# Substitutions in a minibinder against an Arf-GAP domain-containing protein

Target sequence: MDPLKQQLFELQKREDNKLCFDCGAHHPQWASVTHGIFFCLECSGVHRSLGVHLTFVRSVTMDKWSEDQVKRMQLGGMVRCHM

Starting binder: SARERARIVGRVFERLGFRLIRERGIDLDPRRARILFRLAAISFMLLEAGVPVELPELPFGSREESRAFYREARREVERALRAA

None of these binders has been made or tested, and every structure and binding effect described is a computed prediction.

## Glutamine in place of Met45

What happens when the binder's Met45, which rests against the target's Val79 from the second helix, becomes glutamine?

The substitution is predicted to be neutral, so the starting design remains the incumbent. Gln45 only grazes Val79, suggesting that a hydrophobic contact from this position is dispensable.

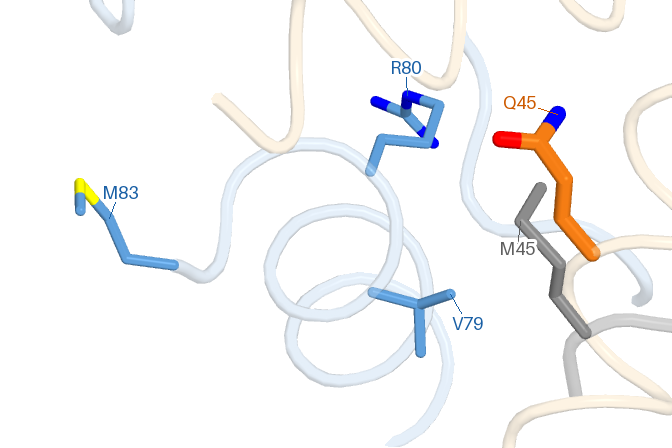
Glutamine in place of Met45 near the target's Val79, Arg80 and Met83, with the old side chain gray, the new one orange and target residues blue. Dashes in these pictures mark polar contacts in a single prediction; the text goes by what most predictions agree on, which may be fewer bonds.

## Arginine in place of Gly10, glutamine in place of Met45

What if that glutamine comes with arginine at Gly10, a first-helix residue that just brushes the target's Met83?

The pair is predicted to strengthen binding, and this candidate becomes the incumbent. Since glutamine alone was neutral, Arg10 probably supplies the gain, although it finds no lasting target contact. Arginine favors a helix more than glycine does, which may contribute.

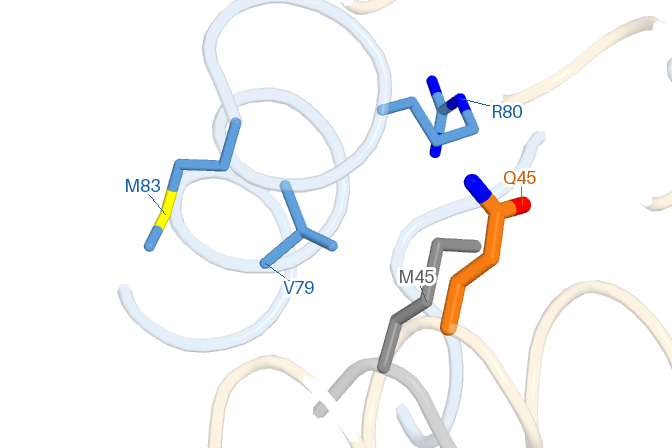
Glutamine in place of Met45, with the target's Val79, Arg80 and Met83.

## Leucine in place of Ile42

Can leucine stand in for the second helix's Ile42, which lies against the target's His35 and Arg80?

The candidate is inferior by the score and is set aside. Leu42 keeps those partners and adds the target's Phe21 and Ile37, so the contacts do not explain the decline. Its different branching may suit the site less well.

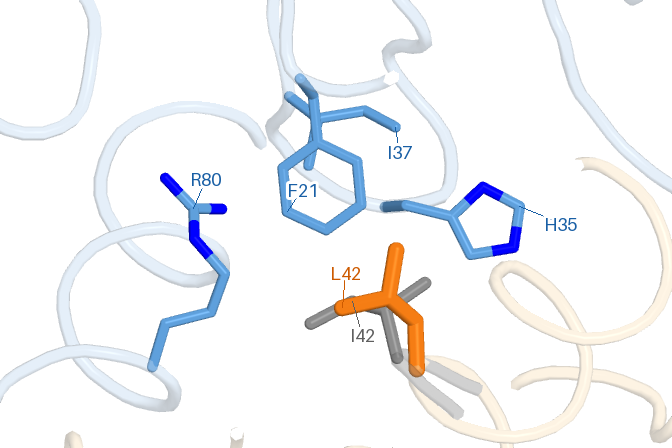
Leucine in place of Ile42, among the target's Phe21, His35, Ile37 and Arg80.

## Aspartate in place of Pro30, leucine in place of Ala40

Neither Pro30 nor Ala40, both in the second helix, steadily touches the target. How do aspartate and leucine fare there?

Together they are predicted to be deleterious, and neither is kept. Asp30 stays clear of the target, while Leu40 only skims its Leu54. The binder's Ile35 and Ile42 lose the target's Cys43 and Arg80, respectively, but other contacts form, leaving the cause unclear.

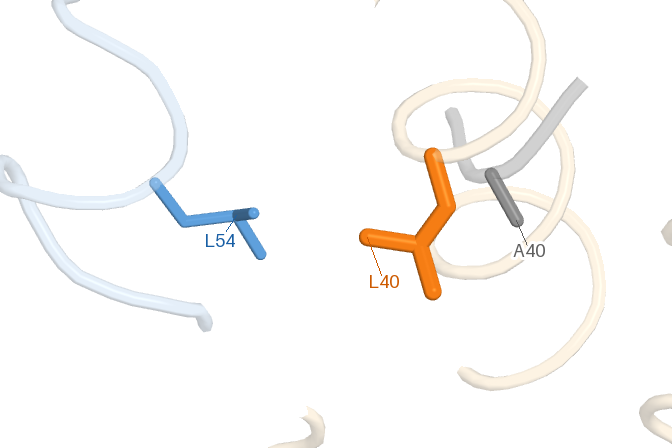
Leucine in place of Ala40, beside the target's Leu54.

## Asparagine in place of Ile35

What does asparagine do at Ile35, which sits in the second helix against the target's Asp22, Cys43, Val46 and His47?

It is predicted to weaken binding greatly and is rejected. The candidate cannot be placed reliably on the target, so its contacts are unknown. A polar amide is probably a poor substitute for a hydrophobic side chain covering this patch.

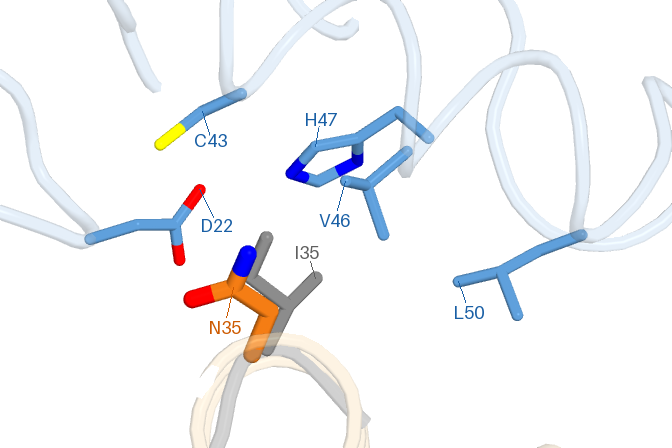
Asparagine in place of Ile35, overlaid on the earlier design's pose, with the target's Asp22, Cys43, Val46, His47 and Leu50.

## Proline in place of Ala2, valine in place of Ile42

Ala2, at the start of the first helix, meets the target's Cys81, His82 and Met83, while Ile42 meets its His35 and Arg80. What follows from proline and valine at these positions?

The predicted effect is neutral, and the incumbent stays. Pro2 keeps the same partners, and proline is often tolerated in a helix's first turn. Val42 retains His35 and trades Arg80 for the target's Phe21, perhaps helped by branching as isoleucine does.

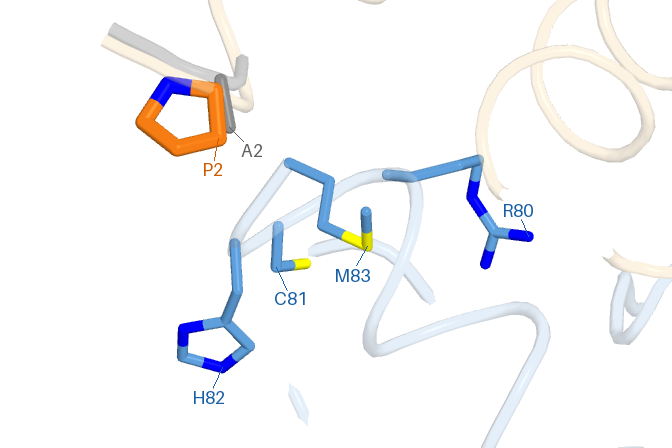
Proline in place of Ala2, near the target's Cys81, His82 and Met83.

## Lysine in place of Arg34, alanine in place of Val53

Arg34 in the second helix hydrogen-bonds to the backbone of the target's Asp22, and Val53 in the loop lightly touches its Thr34 and Arg72. What do lysine and alanine change?

This candidate is superior by the score and takes over as the incumbent. Lys34 loses the hydrogen bond, and Ala53 only brushes Arg72. Elsewhere, the binder's Arg3 forms a salt bridge with the target's Asp16, and its Ala6 and Ile42 reach the target's Arg80 and Phe21, respectively. A small shift in seating may explain the gain, but neither substitution can be credited alone.

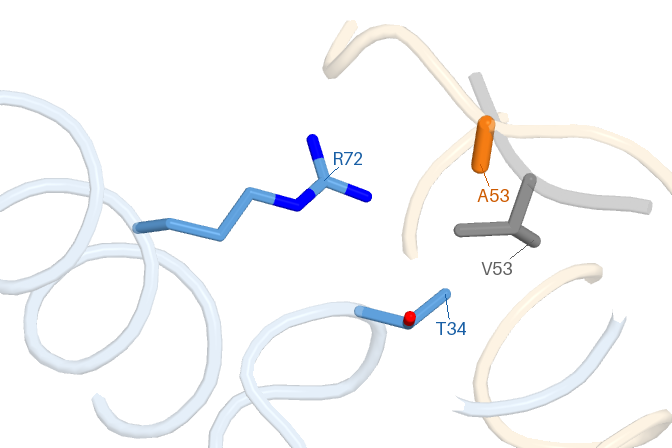
Alanine in place of Val53, near the target's Thr34 and Arg72.

## Methionine in place of Arg10, proline in place of Ala53

Arg10 now lies against the target's Phe21, close to the like charge of its Arg80, while Ala53 grazes its Arg72. How does a candidate with methionine and proline compare?

It is predicted to be strongly deleterious and is dropped. Met10 keeps Phe21 and removes the like charge, and Pro53 still grazes Arg72. The binder's Ala6 loses Arg80, but that scarcely explains so large a decline.

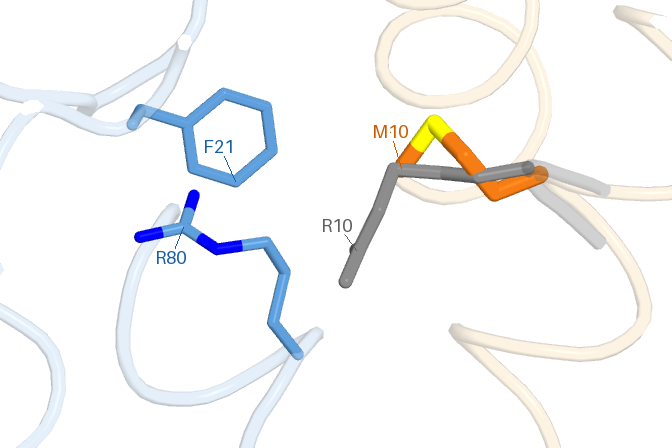
Methionine in place of Arg10, with the target's Phe21 and Arg80.

## Histidine in place of Arg10, leucine in place of Arg31

The second helix's Arg31 forms a salt bridge with the target's Glu42 and touches its Val46. What if it becomes leucine while Arg10, against the target's Phe21, becomes histidine?

Binding is predicted to weaken sharply, so the incumbent stands. His10 hardly reaches Phe21, and Leu31 only skims Val46. The salt bridge is gone, as is the one from the binder's Arg3 to the target's Asp16. Either substitution could be responsible.

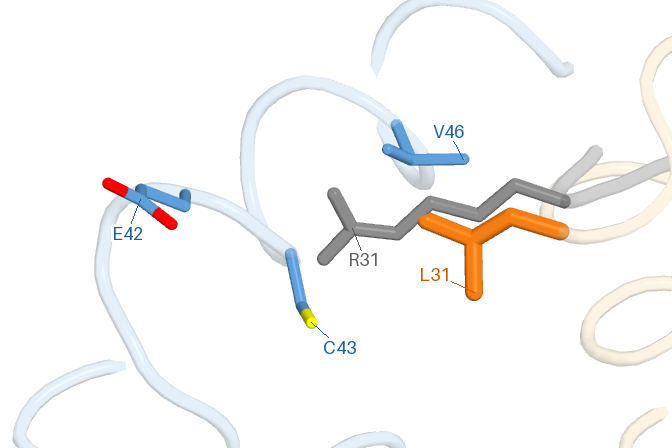
Leucine in place of Arg31, near the target's Glu42, Cys43 and Val46.

## Tyrosine in place of Arg31, methionine in place of Ile42

What comes of tyrosine at Arg31, the partner of the target's Glu42, together with methionine at Ile42, now against the target's Phe21, His35 and Ile37?

The candidate is far inferior by the score and is discarded. Tyr31 meets the target's Cys43 and Val46 but cannot form the salt bridge. Met42 leaves Phe21 and stretches toward the target's Gly76, Val79 and Arg80. The new contacts apparently do not compensate for those lost.

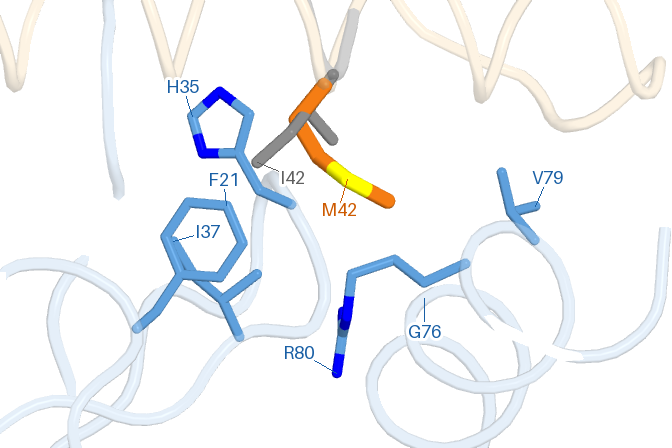
Methionine in place of Ile42, with the target's Phe21, His35, Ile37, Gly76, Val79 and Arg80.

## Valine in place of Ile35

How does valine compare with Ile35, which currently touches the target's Asp22, Val46 and His47?

Valine is predicted to be deleterious, though less so than asparagine, and is not kept. It holds Val46 and His47 and gains the target's Leu50, but loses Asp22. The site seems to favor both isoleucine's hydrophobicity and its extra length.

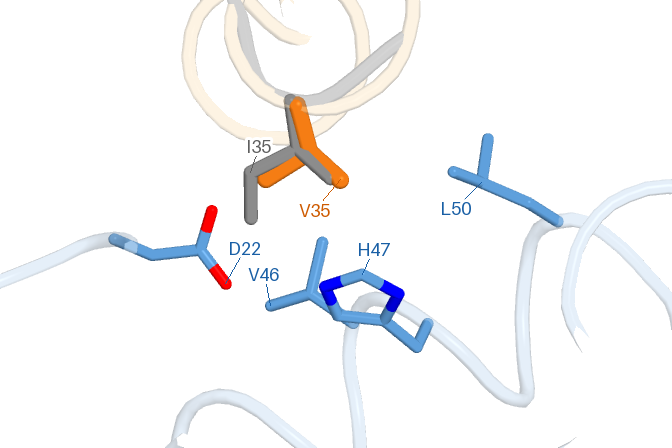
Valine in place of Ile35, among the target's Asp22, Val46, His47 and Leu50.

## Glutamate in place of Gln45, alanine in place of Leu46

In the second helix, Gln45 brushes the target's Val79 and Arg80, and Leu46 rests on that valine. What do glutamate and alanine do here?

They are predicted to weaken binding substantially, leaving the incumbent in place. Glu45 meets the target's Met83 and forms no salt bridge with Arg80, while Ala46 scarcely reaches Val79. Lost hydrophobic cover is a plausible cause, though the new charge may also matter.

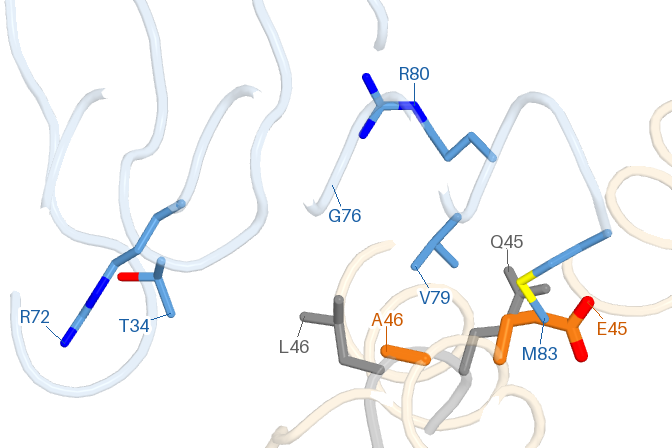
Alanine in place of Leu46 and glutamate in place of Gln45, near the target's Val79, Arg80 and Met83.

## Methionine in place of Leu39

Leu39 extends from the second helix to the target's His35, His47 and Thr55. How does methionine fare in that space?

The substitution is predicted to be highly deleterious and is rejected. Met39 has the same partners, so the contacts offer no explanation. A longer, more flexible chain may fit less snugly than branched leucine.

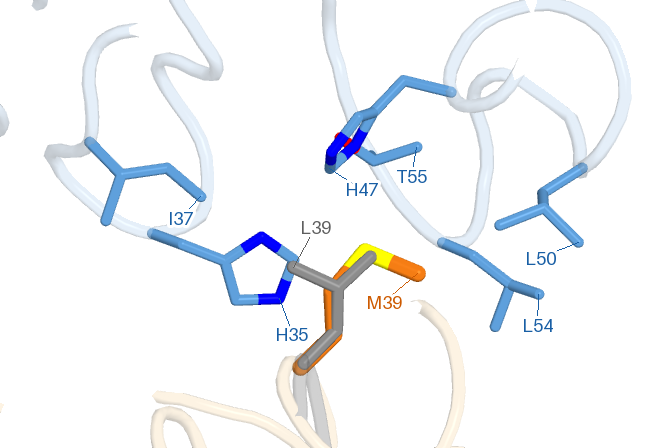
Methionine in place of Leu39, with the target's His35, His47 and Thr55.

## Lysine in place of Arg10

Is lysine interchangeable with Arg10, which lies against the target's Phe21 and near its Arg80?

By the score this candidate is much inferior, and arginine stays. Lys10 makes no lasting target contact, and the binder's Arg3 loses its salt bridge to the target's Asp16. Positive charge alone is evidently insufficient, and arginine's flat guanidinium group may suit the aromatic ring better.

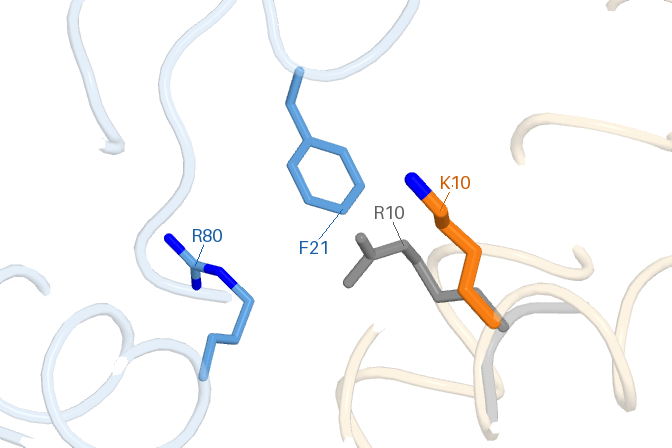
Lysine in place of Arg10, near the target's Phe21 and Arg80.

## Asparagine in place of Arg31, phenylalanine in place of Leu46

What happens with asparagine at Arg31, which contacts the target's Glu42 and Val46, and phenylalanine at Leu46, which contacts its Val79?

The combination is predicted to be neutral and is not carried forward. Asn31 gives up the salt bridge with Glu42, while Phe46 keeps Val79 and adds the target's His35, Arg72 and Gly76. A loss and a gain may be cancelling, though this candidate cannot separate them.

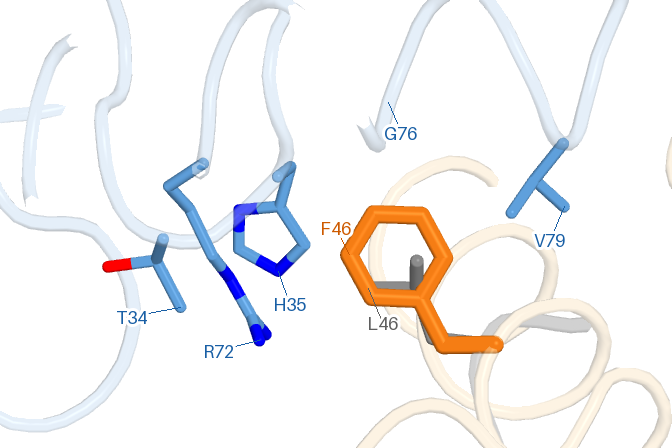
Phenylalanine in place of Leu46, with the target's His35, Arg72, Gly76 and Val79.

## Leucine in place of Arg31, tyrosine in place of Arg32

Arg31 pairs with the target's Glu42, and its helical neighbor Arg32 hydrogen-bonds to the target's Ser49. What is the effect of leucine and tyrosine there?

Predicted binding weakens, and the incumbent holds. Leu31 lies against the target's Glu42, Cys43 and Val46, and Tyr32 against its Val46 and Leu50. The salt bridge and the hydrogen bonds to Ser49 disappear, suggesting that nonpolar contact does not replace them here.

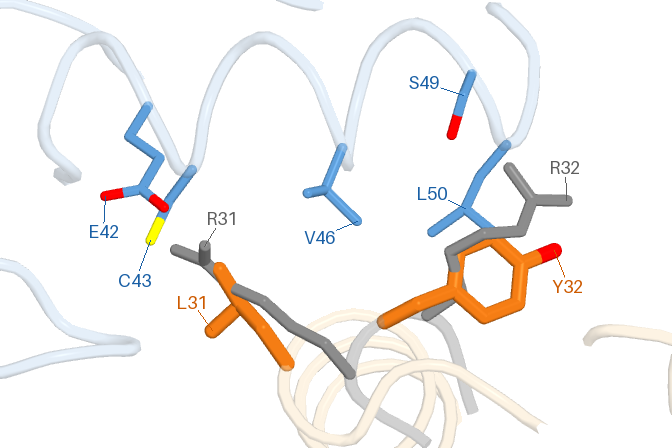
Leucine in place of Arg31 and tyrosine in place of Arg32, near the target's Glu42, Val46, Ser49 and Leu50.

## Alanine in place of Leu39

What if Leu39, set among the target's His35, His47 and Thr55, is shortened to alanine?

The candidate is inferior by the score, though less severely than with methionine, and is set aside. Ala39 hydrogen-bonds to His35 through its backbone but no longer reaches the others. Underfilling this site may cost less than filling it with an ill-fitting shape.

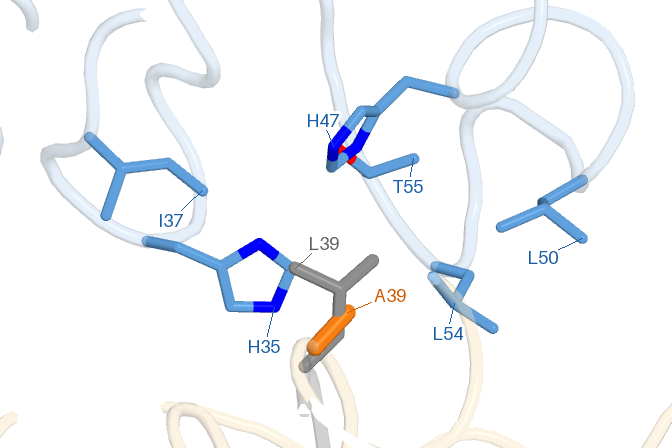
Alanine in place of Leu39, with the target's His35, His47 and Thr55.

## Phenylalanine in place of Leu46

How does phenylalanine fare on its own at Leu46, whose target partner is Val79?

It is predicted to be beneficial, and the candidate becomes the incumbent. The ring again spans the target's His35, Arg72, Gly76 and Val79, probably covering surface that leucine leaves open. The gain comes despite the binder's Arg3 losing its salt bridge to the target's Asp16, and it implies that Asn31 offset the benefit earlier.

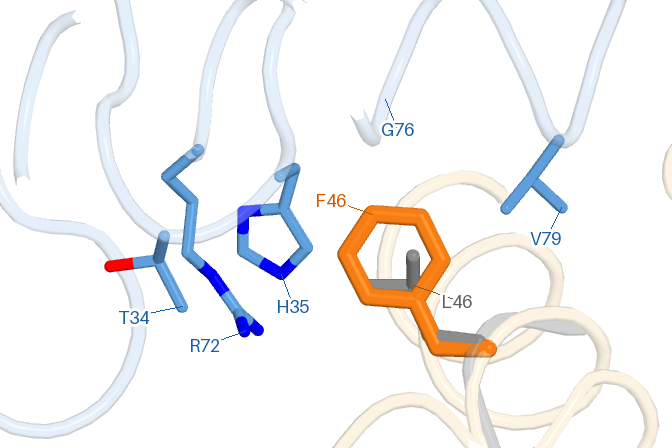
Phenylalanine in place of Leu46, among the target's Thr34, His35, Arg72, Gly76 and Val79.

## What the predictions favor against this target

The best design carries Arg10, Lys34, Gln45, Phe46 and Ala53, and is predicted to bind far better than the starting binder.

Final binder: SARERARIVRRVFERLGFRLIRERGIDLDPRRAKILFRLAAISFQFLEAGVPAELPELPFGSREESRAFYREARREVERALRAA

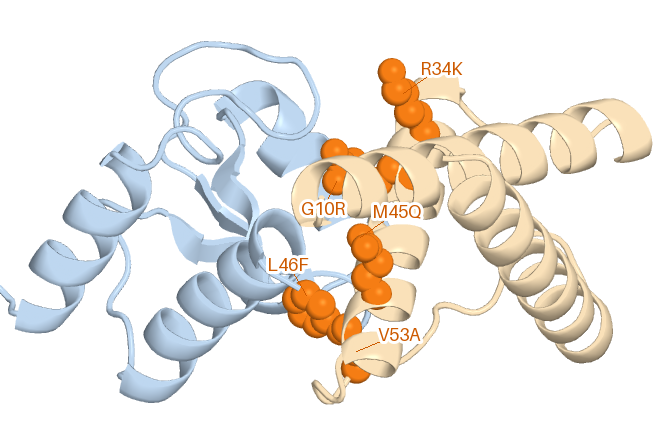
The final complex, with the target pale blue, the binder pale orange and side chains that differ from the start as orange spheres.

The binder's second helix carries most of the modelled interface. The predictions favor branched hydrophobic side chains along it: Ile35 against the target's Val46 and His47, Leu39 among its His35, His47 and Thr55, and Ile42 against its Phe21, His35 and Ile37. Position 46 benefits from an aromatic ring reaching across the target's Gly76 and Val79, while position 45 tolerates polar glutamine.

Arginine is favored at binder position 10, beside the target's Phe21. The results also support keeping Arg31 for the target's Glu42 and Arg32 for its Ser49, although these were changed only in combinations.

The predictions argue against a polar or shorter side chain at binder position 35, methionine or alanine at 39, leucine at 42 and lysine at 10. Even conservative substitutions can be costly here, and touching more of the target does not by itself improve predicted binding.